# Fitting a nanobody to the strands of a ubiquitin-like domain

An isoleucine on a β-strand, preceded by an aspartate and an arginine, marks this site on a ubiquitin-like domain-containing protein from Bacteroidota. The binder is a nanobody of 124 residues. All structures and binding effects here are model predictions, and experiments could show otherwise.

Target: MKKEKITIKVLIENDRIYVDDYNANQKVQVIVNKTLANLNITAEGRELRHEDGEPITDFSKTIEEANIQDGECLRFVKKSTKPDRDKGFA

Starting nanobody: QVQLQESGGGLVQAGGSLRLSCAASGRTDSISYMGWFRQAPGKEREFVATVVLSSGITVYADFVKGRFTLSRDNAKNMVYLQMNSLKPEDTAVYYCGAAPRGGVITDPSSIAYWGQGTQVTVSS

The predicted pose of the binder on its target:
């Protein structure tokens, strides 16, 4: 079976990028798993987004179904975690 | 099976400029990104700038702050680092690095091929 290979980049922080090749019929979860393993980190508190910022929330979709383009730089960054310091309690 | 050759290092006064070059030869079709790392005496090798060869996306370390520009010439298998507004703290051996697919392009541990390094010395 011939496989269509694409290159996908994952930006973790403003200065770190994981790069690998994938088949378009692989699940998005494969991108996440490889990124986590190579960084020795967990998925806790992170979200995946397209280069344009659109969220990717269903990792069970294939790369093709998620409309991830060859050469695209996805963002896999921590969600906002600022604590709510303005409690308003008396 | 990839060889990297740096050139362009030297001694320069603070505020000056240098242009580093890195030529790749051998099995260059196996590399996915190339870039520059540096190592000052007594410190670990640190990321400076890397370009993803397929997309042209370039990533710079925060300390660069627009002073350095990485460019590529894929036809010649070359990358260039233009270093402007040099400071004494930029003094280091600068290494060209390259890696195949499947790595964190900003981390030295992901680099598969290194050049010999070129010394950059910035005097006050």
């Amino acid at each position: 079976m011939k496989k269509e290979k694409i290159t996908i980049k994952v930006l973790i922080e403003n200065d770190r990028i994981y790069v690998d090749d994938y088949n378009a019929n692989q699940k998005v979860q494969v991108i996440v798993n490889k990124t986590l393993a190579n960084l020795n980190i967990t998925a806790e508190g992170r979200e995946l987004r397209h280069e344009d910022g659109e969220p990717i929330t269903d990792f069970s979709k294939t790369i093709e179904e998620a409309n991830i383009q060859d050469g695209e730089c996805l963002r896999f960054v921590k969600k906002s975690t600022k604590p709510d310091r303005d409690k308003g309690f008396a | 099976q990839v060889q990297l050759q740096e050139s362009g290092g030297g001694l320069v006064q603070a505020g000056g400029s240098l242009r580093l070059s890195c030529a790749a030869s051998g099995r260059t079709d196996s590399i996915s990104y190339m870039g520059w790392f540096r190592q000052a005496p007594g410190k670990e090798r640190e990321f400076v700038a890397t370009v993803v060869l397929s997309s042209g996306i370039t990533v710079y370390a925060d300390f660069v702050k627009g002073r350095f520009t990485l460019s590529r010439d894929n036809a010649k298998n070359m990358v260039y680092l233009q270093m402007n507004s040099l400071k004494p703290e930029d003094t280091a051996v600068y290494y060209c690095g390259a890696a195949p697919r499947g790595g964190v392009i900003t981390d030295p541990s992901s680099i598969a091929y290194w050049g010999q390094g070129t010394q950059v010395t910035v005097s006050s």

Numbering runs sequentially along each chain. At the start, the binder's CDR3 loop pairs its backbone with target I17 and V19, while CDR2 rests against target K9. Each variant is compared with the working design, the best so far, and mutations always refer to the binder.

## Contacts around K9 and I17

Problem: Binder V59, in CDR2, only grazes target I17. Does V59T make predicted binding stronger or weaker?

Solution: Much stronger, and it is kept. T59 hydrogen-bonds to target K9, while binder S54 gains a hydrogen bond to target D21 and the T58 backbone one to K9. Threonine has roughly valine's shape, and its hydroxyl probably suits the lysine better than a methyl does.

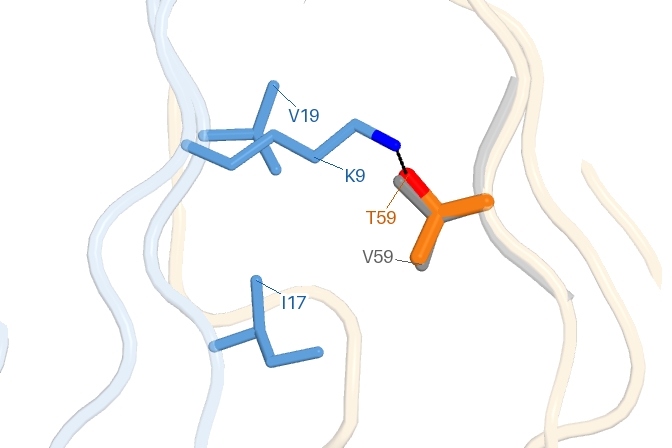
V59T near target K9, I17 and V19, with the old side chain gray, the new one orange and target residues blue. Each close-up shows one of several predicted models, with close polar atoms joined by dashes; only those that persist from model to model count as bonds in the text.

Problem: Binder T106, in CDR3, lies against target R16 and I17 and hydrogen-bonds to the I17 backbone. Is T106H predicted to strengthen or weaken binding?

Solution: To weaken it greatly. The model finds no reliable pose. A ring may be too bulky this close to the strand.

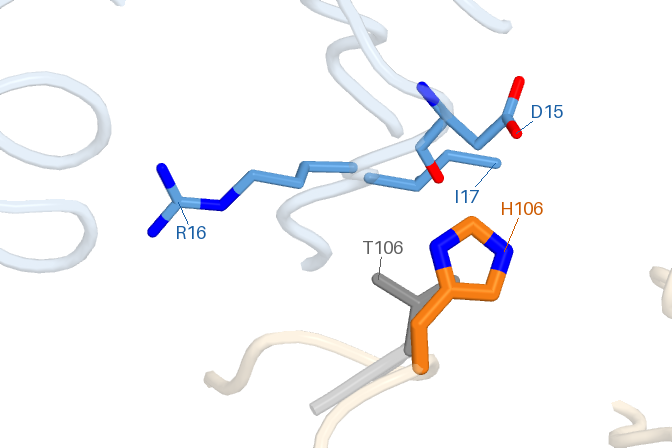
T106H beside target D15, R16 and I17.

Problem: T106W replaces the same threonine, with its bond to the target I17 backbone, by tryptophan. How would you describe the predicted impact on binding?

Solution: Strongly negative. Again the binder cannot be placed with confidence, which fits a position with little room.

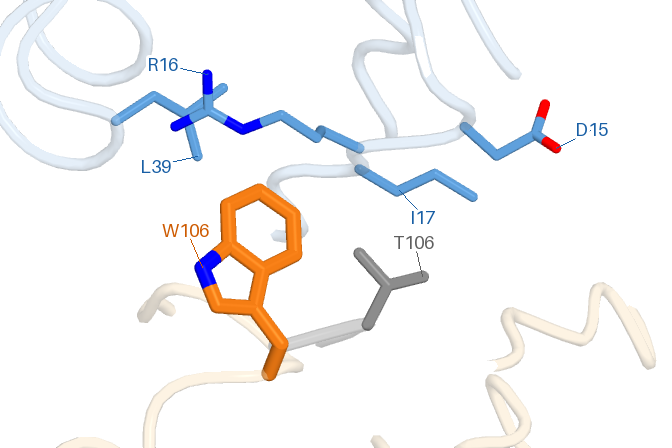
T106W with target D15, R16, I17 and L39.

## CDR2 and the neighbouring strands

Problem: Binder S55, in CDR2, hydrogen-bonds to target T7, and G103, in CDR3, pairs backbones with target V19. Does S55K/G103E raise, lower or preserve predicted binding?

Solution: It lowers it. K55 bonds to the target K5 backbone and forms a salt bridge with D70, E103 keeps the pairing, and binder Y33 reaches V19. Losing the bonds from position 55 to T7 and from S54 to D21 may outweigh these gains, though neither mutation is isolated.

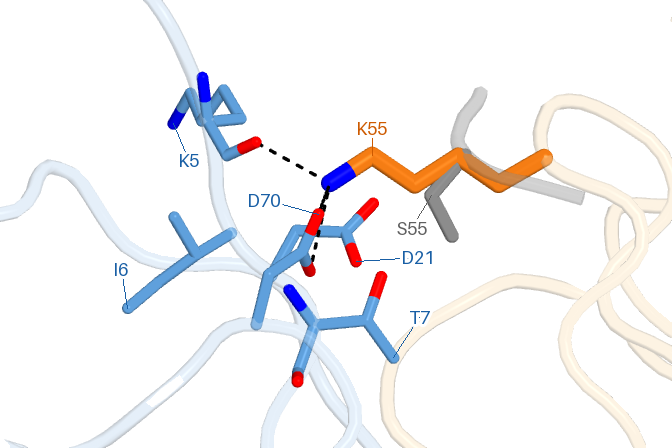
S55K among target K5, I6, T7, D21 and D70.

Problem: S55T adds a methyl to the serine that bonds to target T7. Would you expect it to loosen the binder's hold?

Solution: No, the predicted hold tightens, and T55 is adopted. The hydrogen bond survives, T55 packs against target I6 and T7, and binder I57 meets target D70. The methyl probably adds contact without displacing the hydroxyl.

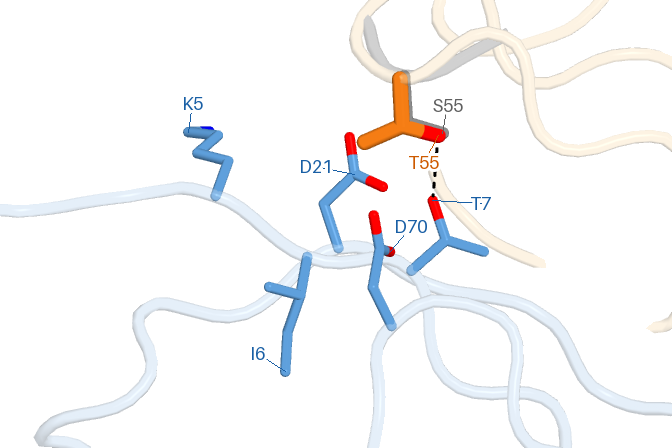
S55T among target K5, I6, T7, D21 and D70.

Problem: Binder S54 bonds to target D21, T59 to K9, and the G103 backbone to V19. For predicted binding, is S54G/T59I/G103S an improvement or a regression?

Solution: A regression. S103 keeps the pairing, and binder Y33 and R101 gain contacts with target V19 and D21. However, G54 and T55 lose their hold, and I59 merely rests on K9. The missing hydrogen bonds are a plausible cause, though no single mutation can be blamed.

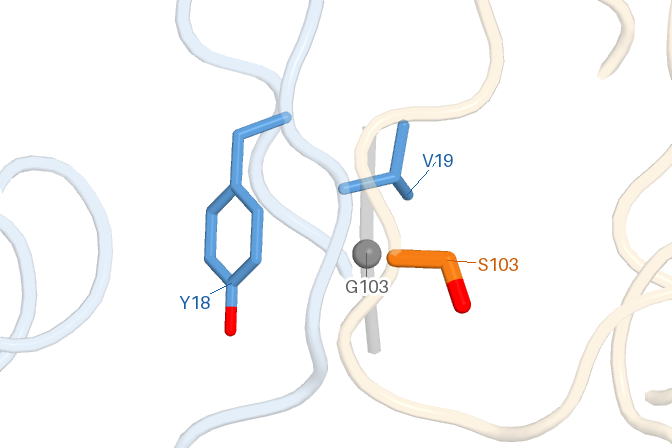
G103S beside target Y18 and V19.

Problem: Binder I57 packs against target T7, D70 and G71, while T59 bonds to K9 and T106 to the I17 backbone. Is the modelled binding of I57K/T59D/T106Y stronger or weaker?

Solution: Much weaker, with no dependable pose. Another ring at 106 could be enough to explain this, so the two new charges cannot be judged.

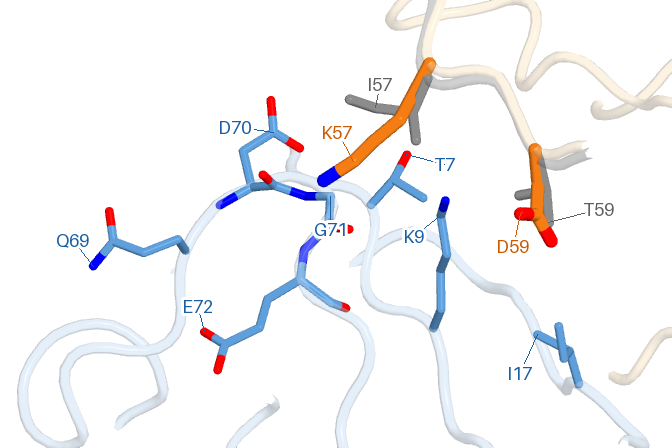
I57K and T59D, overlaid on the earlier pose, near target T7, K9, I17 and Q69 to E72.

## Along the strand from I17 to D21

Problem: Binder S32, in CDR1, has no lasting contact with the target. Is S32F predicted to strengthen or weaken binding?

Solution: To strengthen it, so F32 stays. Its ring lies against target D20 and D21. The added surface apparently outweighs losing binder T55's contact with target I6 and binder D107's salt bridge to target R16.

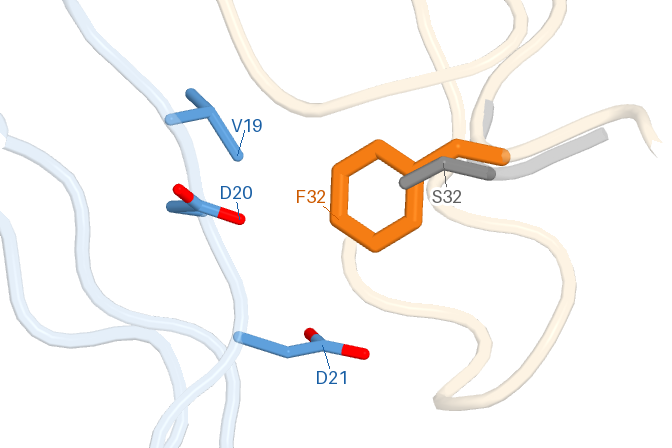
S32F beside target V19, D20 and D21.

Problem: Binder G103 pairs backbones with target V19. What impact on binding would you predict for G103K?

Solution: A strongly negative one. K103 only brushes target I17, Y18 and V19, and the pairing is gone. Binder R101 gains a salt bridge to target D20 but approaches the like-charged K5. Lysine probably unsettles the loop, since glutamate and serine both leave the pairing intact.

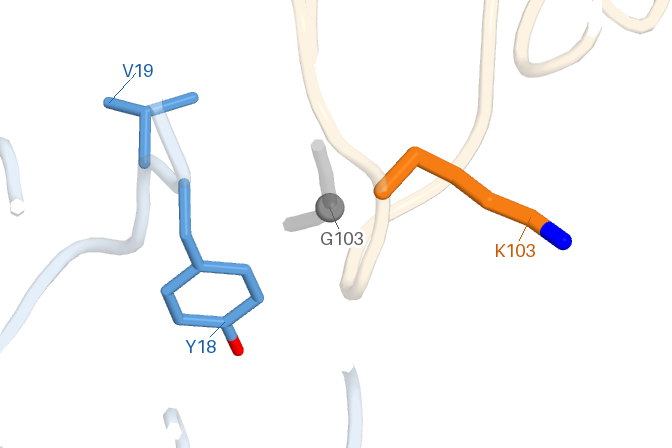
G103K beside target Y18 and V19.

Problem: Binder I105 pairs backbones with target I17 and packs against I17 and V19. Does I105N raise, lower or preserve computed binding?

Solution: It lowers it sharply, and no trustworthy pose emerges. A polar amide is probably a poor partner for two hydrophobic side chains.

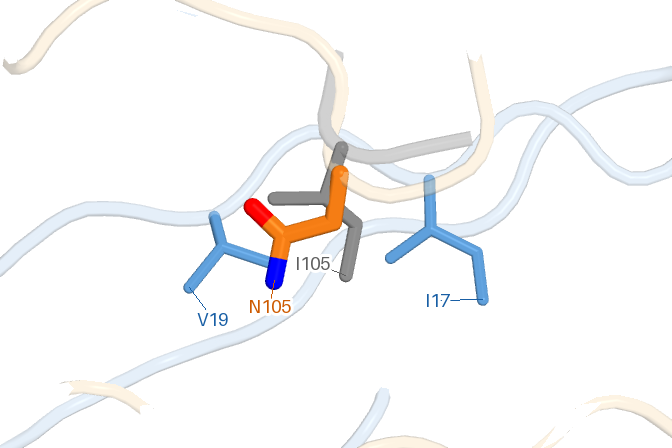
I105N facing target I17 and V19.

Problem: Binder T59 both touches and hydrogen-bonds to target K9. Would you expect T59L to loosen the hold?

Solution: Yes, the predicted hold is far looser. L59 packs against target I17 instead, and binder T106 loses its contacts with that residue. Leucine cannot bond to the lysine and may also crowd CDR3.

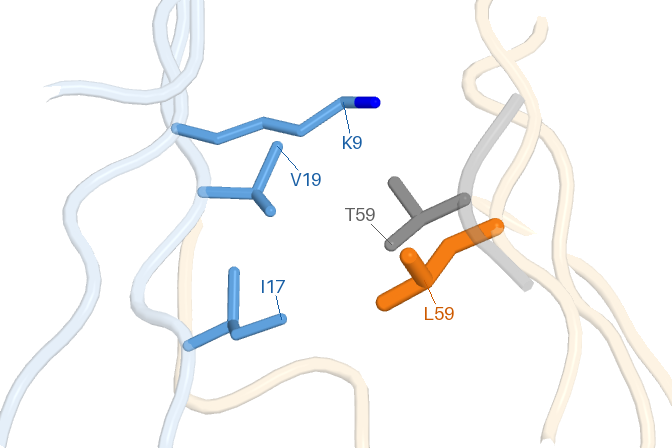
T59L near target K9, I17 and V19.

Problem: Binder F32 covers target D20 and D21, G103 pairs with V19, and T106 bonds to the I17 backbone. Is F32S/G103T/T106I an improvement or a regression in predicted binding?

Solution: A large regression, with no reliable pose. The variant gives up a useful ring and the hydroxyl at 106. Either loss might matter, as might T103.

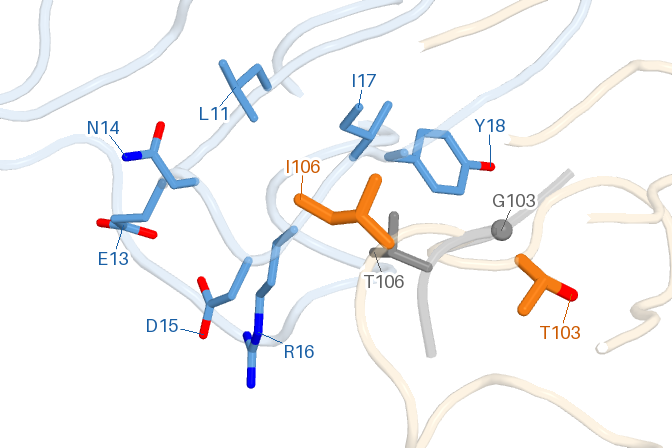
T106I and G103T near target L11 and E13 to Y18.

Problem: Binder G102, in CDR3, lightly touches target Y18, V19, D20 and N38. Does G102R make predicted binding stronger or weaker?

Solution: Much weaker. Yet R102 forms salt bridges with target D20 and D21, and binder T106 gains contact with target R16. The contacts explain little here, although R102 sits near the positive target K5 and the loop may need glycine's flexibility.

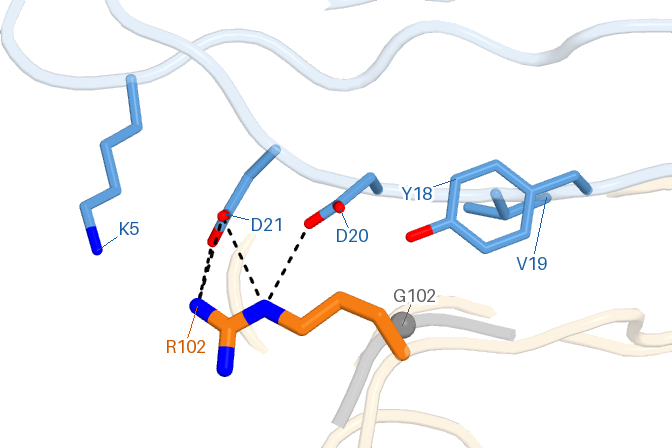
G102R among target K5 and Y18 to D21.

## The two ends of the site

Problem: Binder I105 packs against target I17 and V19, and both it and T106 bond to the I17 backbone. Is I105V/T106N predicted to strengthen or weaken binding?

Solution: To strengthen it, and both mutations are kept. V105 retains isoleucine's contacts, while N106 bonds to the backbones of target D15 and I17 and packs against R16 and I17. A compact amide seems to suit this strand edge, but the credit cannot be divided.

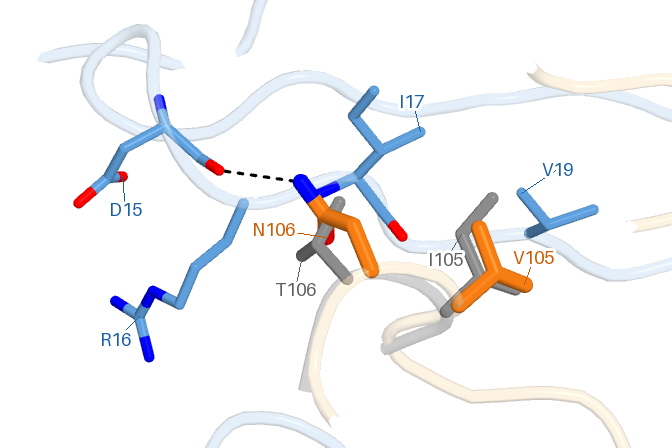
T106N and I105V along target D15, R16, I17 and V19.

Problem: Binder S54 now only grazes target D21, T55 touches and bonds to T7, and G103 pairs with V19. How would you describe the predicted impact of S54R/T55S/G103D?

Solution: Positive, and all three join the working design. R54 packs against target K5, bonds to T7 and forms a salt bridge with D21. S55 and D103 keep their hydrogen bonds, while binder I57 leaves target D70. Arginine's reach is a plausible source of the gain, though it is never tested alone.

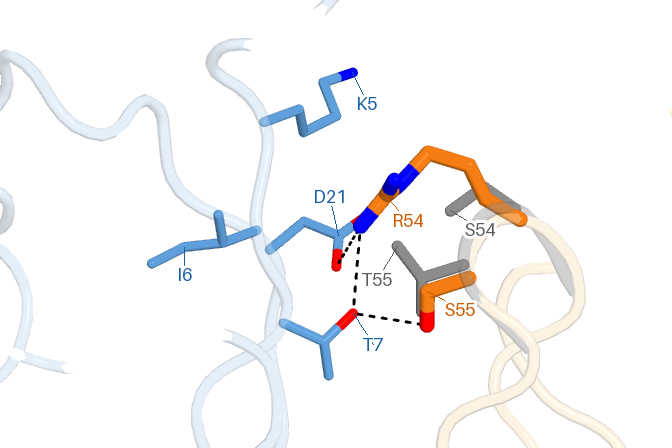
S54R and T55S near target K5, I6, T7 and D21.

Problem: Binder F32 lies against target D20 and D21. Does F32Y raise, lower or preserve predicted binding?

Solution: It roughly preserves it, so F32 remains. Y32 keeps the packing and adds hydrogen bonds to target D21 and its backbone. These may do little more than replace bonds to water.

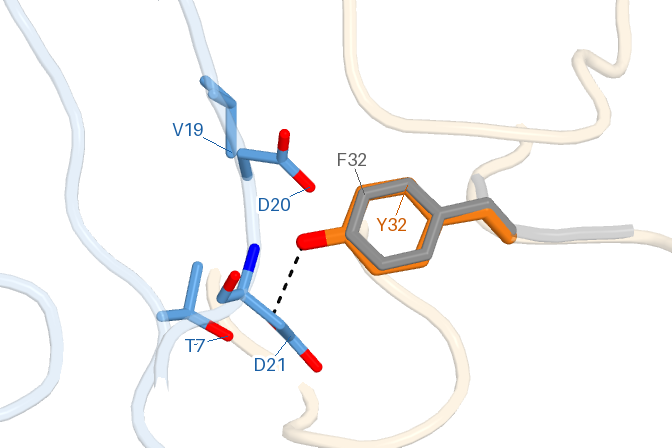
F32Y near target T7, V19, D20 and D21.

## What the target wants

The best design carries S32F/S54R/V59T/G103D/I105V/T106N. Its modelled interface is confident, and its predicted binding is far better than the starting nanobody's.

Final nanobody: QVQLQESGGGLVQAGGSLRLSCAASGRTDSIFYMGWFRQAPGKEREFVATVVLRSGITTYADFVKGRFTLSRDNAKNMVYLQMNSLKPEDTAVYYCGAAPRGDVVNDPSSIAYWGQGTQVTVSS

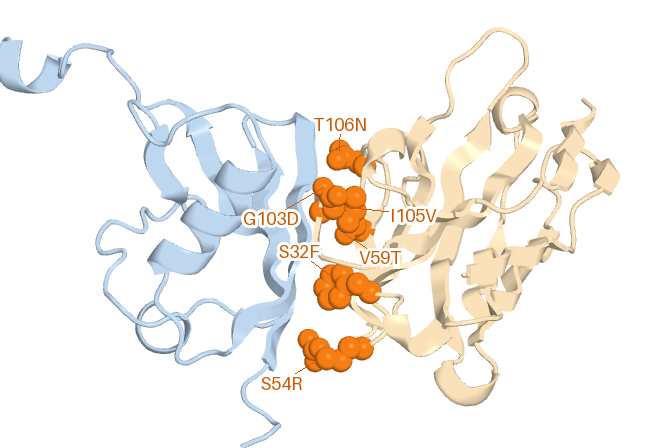
The final complex, with the target pale blue, the binder pale orange and side chains that differ from the start as orange spheres.

The predictions favor a CDR3 that pairs its backbone with target V19 and I17 through binder positions 103 and 105. Glycine or aspartate serves at 103, a branched hydrophobic residue at 105, and a small hydrogen-bonding one, threonine or asparagine, at 106.

Around that core, they favor threonine at binder 59 for target K9, serine or threonine at 55 for T7, and an aromatic ring at 32 over D20 and D21. Arginine at 54, reaching D21, belongs to a favored combination.

They disfavor rings at 106, asparagine at 105, leucine at 59, arginine at 102 and lysine at 103. An added salt bridge or hydrogen bond does not by itself promise better predicted binding.